# Substitutions at the interface of a minibinder and a DUF1491 protein

The target is a DUF1491 domain-containing protein from Alphaproteobacteria. Its binding site comprises the N-terminal loop, the helix that follows and parts of neighbouring loops and strands.

Target sequence: MTEERLPTHLWVGAKIRYCDQQAISAMVRHKGERQSGAVILKLDLLDGRCKVLTQARDLDGNLGWMAAFRDGIVSNAEGEEYLARSIKRDPDVWIVEIEHRDGWHPFEGKEI

Starting design, an 83-residue minibinder: NDQQIKADIRSLHFFLIYDDEEVDEEDEPNFAEFRRFLQYYQNHPNAEIRALVAIGFAIHAIMYRVYQYARRHFGFRHHRRRR

The structures and binding effects described here, however plausible, are computed predictions rather than measurements. Each trial alters the parent, meaning the best binder so far.

## The first binder helix

Trial 1 substitutes L to A at position 12, where the leucine rests against target L6. Our model suggests that this greatly enhances recognition of the target, and the variant becomes the parent. A12 only grazes L6, but binder D8 gains contact with target R5, binder F34 reaches target L6, and binder F15 forms a backbone hydrogen bond to target R17. The smaller side chain probably lets its neighbours settle closer.

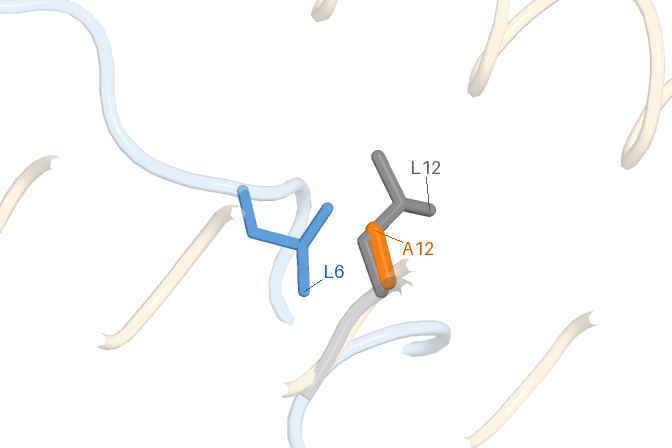
L to A at position 12 beside target L6, with the old side chain gray, the new one orange and target residues blue. The close-ups each come from a single predicted structure, whose polar contacts are dashed; the text goes by what most predictions agree on, which may be fewer bonds.

## Both helices along the target's N-terminal region

Trial 2 combines I to Y at position 5, E to Q at position 33 and R to Y at position 81. Binder I5 touches target E3, while E33 hydrogen-bonds to target H9 and Q35 and forms a salt bridge with target R34. R81 has no lasting contact. Compared with the parent, the variant shows a large loss of predicted affinity. It has no reliable bound pose, so contacts cannot identify the cause.

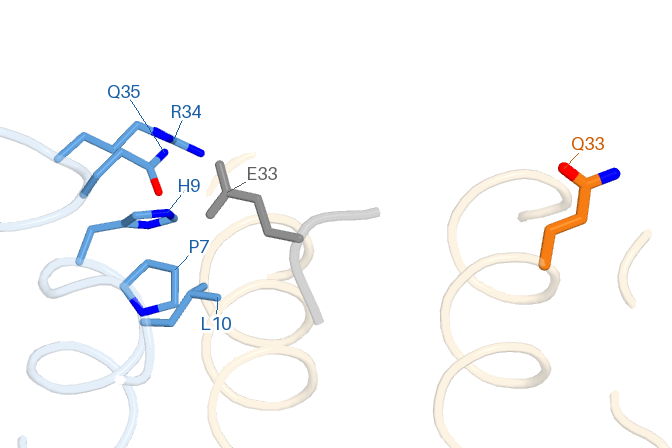
E to Q at position 33, overlaid on the parent's pose near target H9, R34 and Q35.

Trial 3 pairs I to Q at position 5, next to target E3, with F to M at position 34, whose ring meets target L6 and L10. Carrying both, the binder is expected to attach far less firmly. The model cannot place it with confidence. Weaker hydrophobic packing at either position is a possible reason.

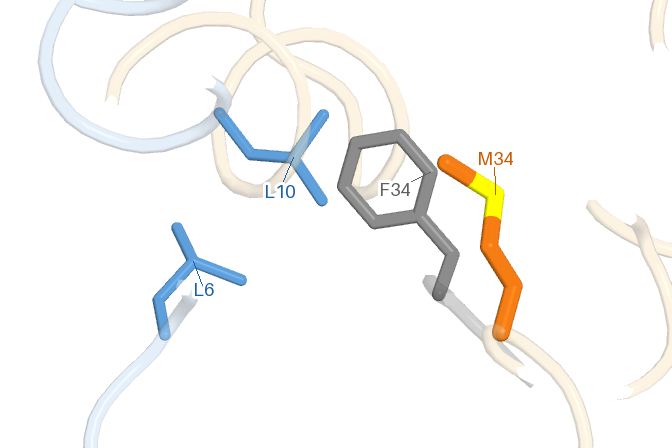
F to M at position 34, overlaid on the parent's pose near target L6 and L10.

Trial 4 introduces D to E at position 8, Y to F at position 18 and Y to F at position 40. Binder D8 forms a salt bridge with target R5 and hydrogen-bonds to the backbone of target L6. Binder Y18 touches target Q21, and Y40 hydrogen-bonds to the backbone of target T2. The computed verdict is strongly destabilizing for binding. E8 and F18 keep their contacts, but F40 lacks the hydroxyl that bonded to T2. That loss may matter, though the longer E8 could also fit less well.

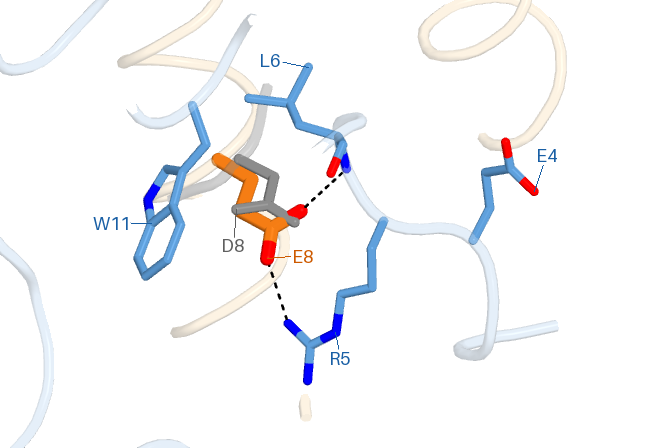
D to E at position 8, with target E4, R5, L6 and W11.

## The edges of the site

Trial 5 combines A to K at position 7, F to A at position 14 and R to D at position 81, which has no steady partner. Binder A7 touches target E108, and F14 lies across target R17, Y18 and Q21. With these substitutions, the modelled binder appears to bind far less tightly. No dependable pose emerges, and the individual effects cannot be separated.

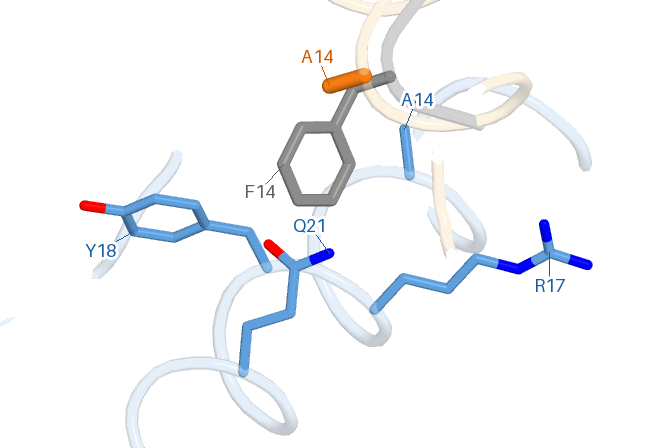
F to A at position 14, with target R17, Y18 and Q21.

Trial 6 pairs A to N at position 7, against target E108, with P to E at position 29, which lacks a stable contact. Our model suggests that the pair enhances recognition, and both are carried forward. N7 still touches E108, and E29 just reaches target R34. A negative charge near that arginine may help, as may removing a helical proline, but neither substitution is tested alone.

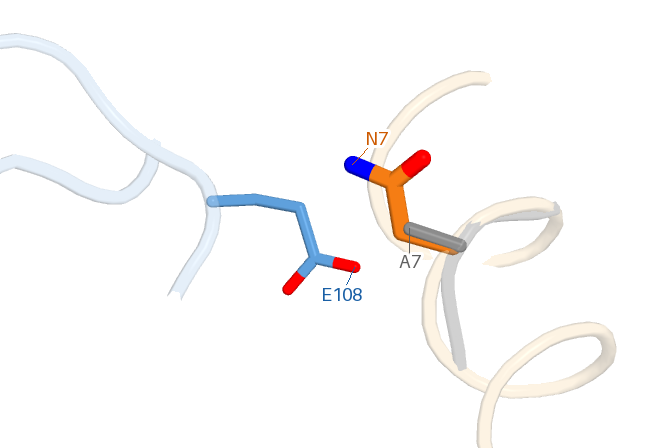
A to N at position 7, beside target E108.

Trial 7 substitutes F to T at position 14, over target R17, Y18 and Q21, and D to M at position 19, which brushes target R17. Compared with the parent, the variant shows essentially no change in predicted affinity and is not kept. T14 touches only target Y18, M19 remains marginal, and binder F15 loses its backbone hydrogen bond. The ring at position 14 seems dispensable in this setting.

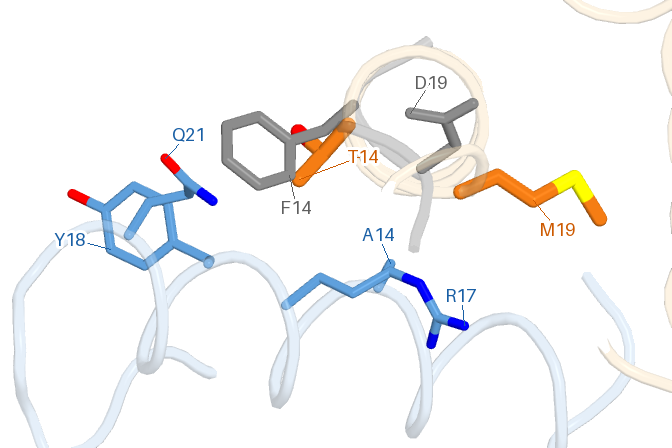
F to T at position 14 and D to M at position 19, with target R17, Y18 and Q21.

## The aromatic surface and adjoining loop

Trial 8 substitutes F to P at position 37, where the ring covers target R5 and L6. Carrying proline, the binder is predicted to attach much less firmly. P37 scarcely reaches target E4 and L6, and binder D8 and Y40 lose packing against target R5 and M1, respectively, although binder E29 gains a salt bridge with target R34. Proline probably both removes a broad packing surface and distorts the second helix.

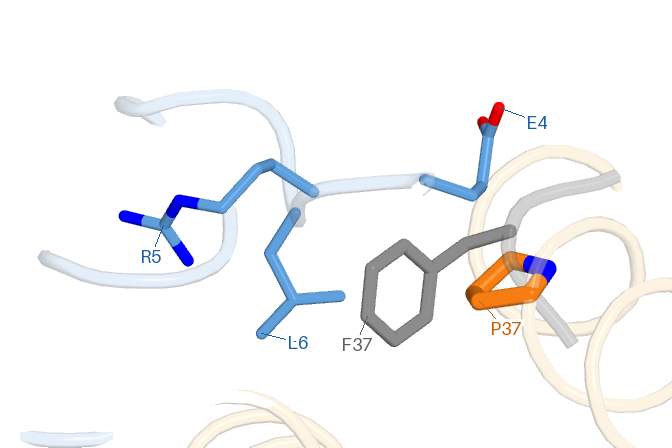
F to P at position 37, with target E4, R5 and L6.

Trial 9 isolates D to M at position 19, on the fringe of target R17. The computed verdict is roughly neutral, and the parent stays. M19 is equally peripheral, and binder F15 again loses its backbone hydrogen bond to R17, suggesting that this bond contributes little.

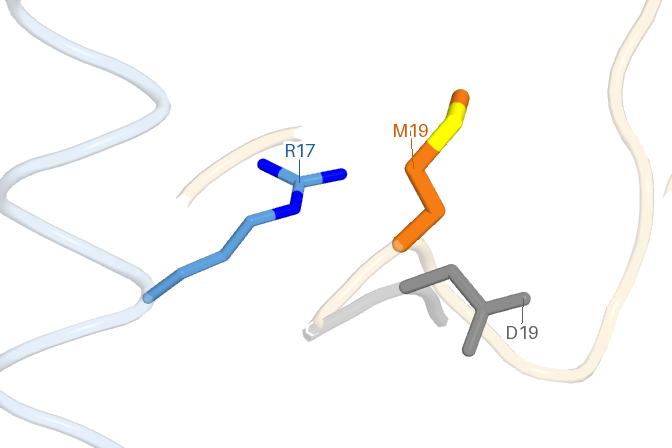
D to M at position 19, beside target R17.

Trial 10 pairs F to L at position 34, against target L6 and L10, with Y to V at position 41. Binder Y41 contacts target M1 and E4 and hydrogen-bonds to the E4 backbone. With both substitutions, the modelled binder appears to bind much less tightly. Its placement is uncertain. Valine lacks tyrosine's reach and hydroxyl, a plausible cause, though L34 may contribute.

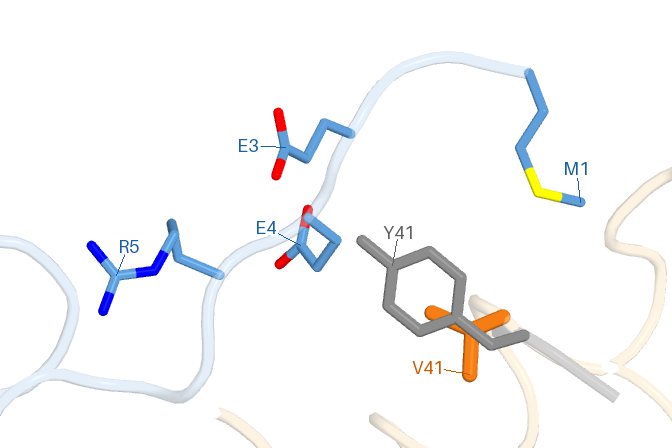
Y to V at position 41, overlaid on the parent's pose near target M1 and E4.

Trial 11 substitutes F to V at position 15, where the ring lies on target L10, G13, A14 and R17. Our model suggests that this severely hinders recognition. V15 retains only L10, and binder S11 loses its hydrogen bond to target K15. The target's small glycine and alanine probably leave a hollow that a ring can fill and valine cannot.

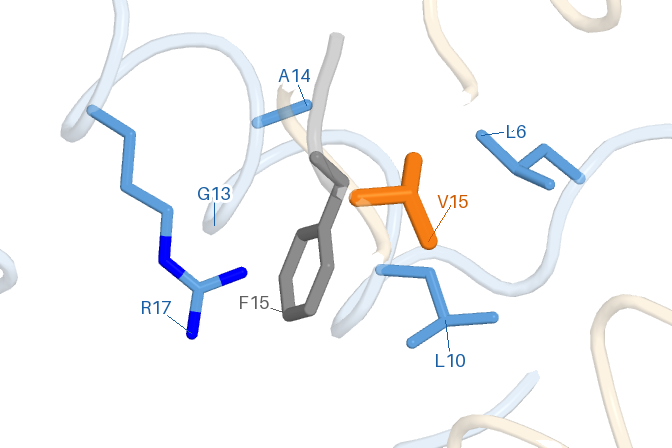
F to V at position 15, with target L10, G13, A14 and R17.

## Polar contacts with the target's loops

Trial 12 combines E to N at position 33, which bonds to target H9, R34 and Q35, with R to P at position 81, which has no steady contact. Compared with the parent, the variant shows a large loss of computed affinity. N33 keeps only the H9 hydrogen bond, binder N30 loses its bond to target R34, and P81 remains unengaged. Asparagine may be too short, although an effect of the proline cannot be excluded.

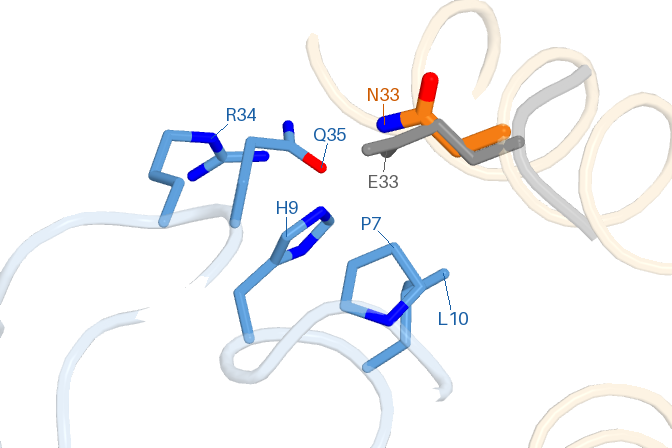
E to N at position 33, with target H9, R34 and Q35.

Trial 13 pairs F to Y at position 37, over target R5 and L6, with Y to N at position 41, against target M1 and E4. Carrying these, the binder is expected to attach far less firmly. Y37 preserves the ring's packing, whereas N41 has no lasting contact, and binder N1 and I5 release target E3. Position 41 is therefore the likelier cause.

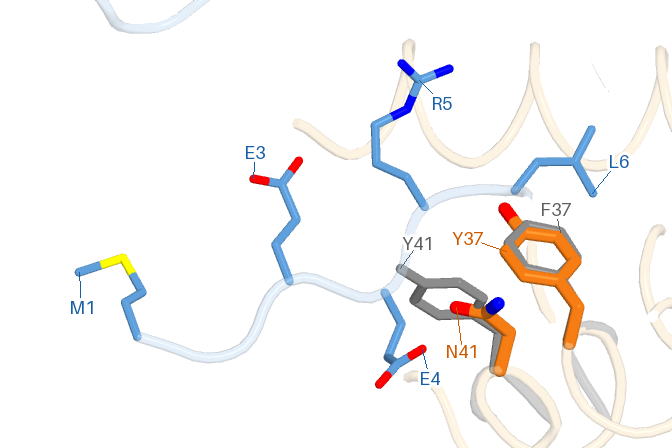
F to Y at position 37 and Y to N at position 41, with target M1, E4, R5 and L6.

Trial 14 introduces N to I at position 1 and D to L at position 8. Binder N1 hydrogen-bonds to target E3 and N62, while D8 engages target R5 and the L6 backbone. The pair is predicted to be strongly destabilizing for binding. No trustworthy pose results, perhaps because nonpolar side chains cannot replace those polar bonds.

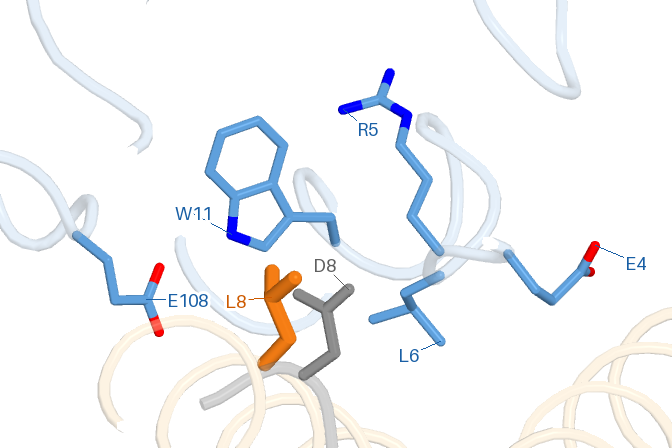
D to L at position 8, with target R5, L6 and W11.

Trial 15 combines I to H at position 5, beside target E3, with E to Q at position 33, the partner of target H9, L10, R34 and Q35. With both, the modelled binder appears to bind far less tightly. Its position on the target is unresolved. Every replacement of I5 accompanies a large predicted loss, but none is made alone.

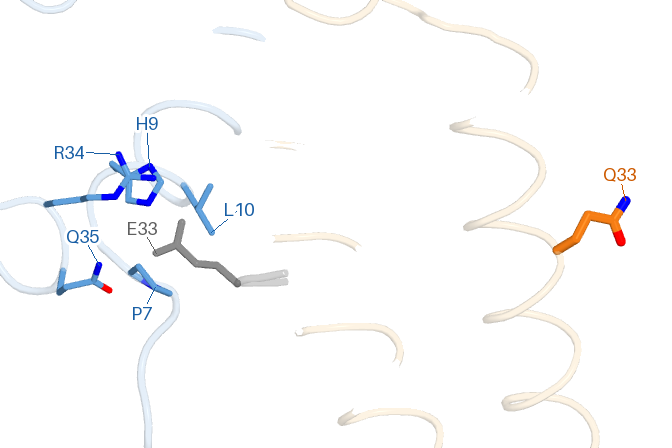
E to Q at position 33, overlaid on the parent's pose near target H9, L10, R34 and Q35.

## Around target L10

Trial 16 combines F to Y at position 15, D to M at position 19 and F to I at position 34. Binder F15 lies on the target helix, D19 skims target R17, and F34 meets target L6 and L10. Our model suggests that the set enhances recognition, and the variant becomes the parent. Y15 keeps the ring's contacts, M19 stays peripheral, and I34 touches only target L10. Since M19 alone is neutral, Y15 or I34 may be responsible, but the contacts do not explain the gain.

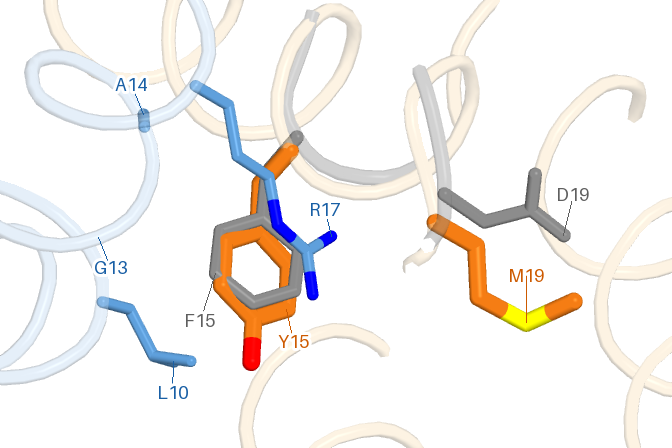
F to Y at position 15 and D to M at position 19, with target L10, G13, A14 and R17.

Trial 17 substitutes E to R at position 33, where glutamate bonds to target H9, R34 and Q35. Compared with the parent, the variant shows about the same predicted affinity and is not retained. R33 instead forms a salt bridge with target E4 and rests against target P7 and L10. A long side chain of opposite charge can apparently find compensating partners.

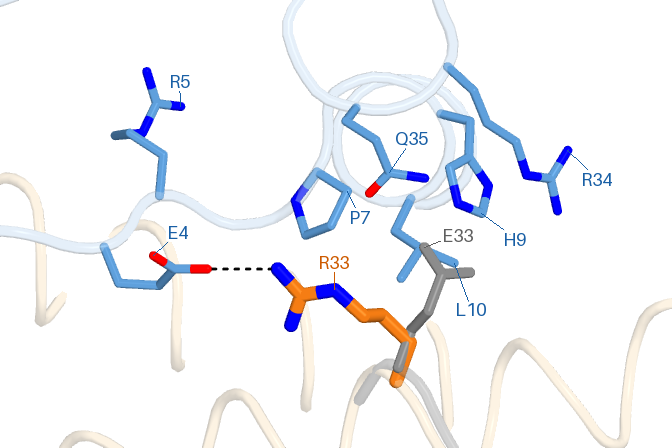
E to R at position 33, with target E4, P7, H9, L10, R34 and Q35.

## The whole interface

The best design comes from trial 16 and is predicted to bind far better than the start, with a confidently modelled interface. It carries N7, A12, Y15, M19, E29 and I34.

Final sequence: NDQQIKNDIRSAHFYLIYMDEEVDEEDEENFAEIRRFLQYYQNHPNAEIRALVAIGFAIHAIMYRVYQYARRHFGFRHHRRRR

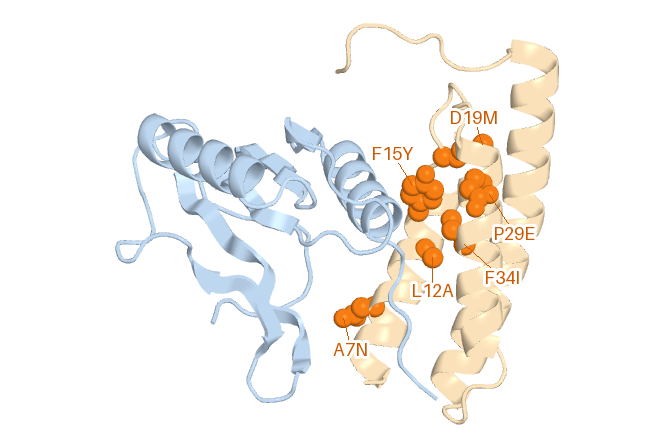
The final complex, with the target pale blue, the binder pale orange and side chains that differ from the start as orange spheres.

The predictions most clearly favor a small side chain at binder position 12, an aromatic ring at 15 over target G13 and A14, and another ring at 37 over target R5 and L6. Combined substitutions suggest, less certainly, keeping binder I5 near target E3, D8 against target R5, and Y40 and Y41 bonded to the target's N-terminal backbone. Binder position 34 accommodates phenylalanine or isoleucine against target L10, and position 33 suits a long charged residue, either glutamate or arginine. Positions 14 and 19 tolerate threonine and methionine, respectively.

The predictions disfavor leucine's bulk at binder position 12, valine at 15, proline at 37 and, probably, short side chains at 33 and 41.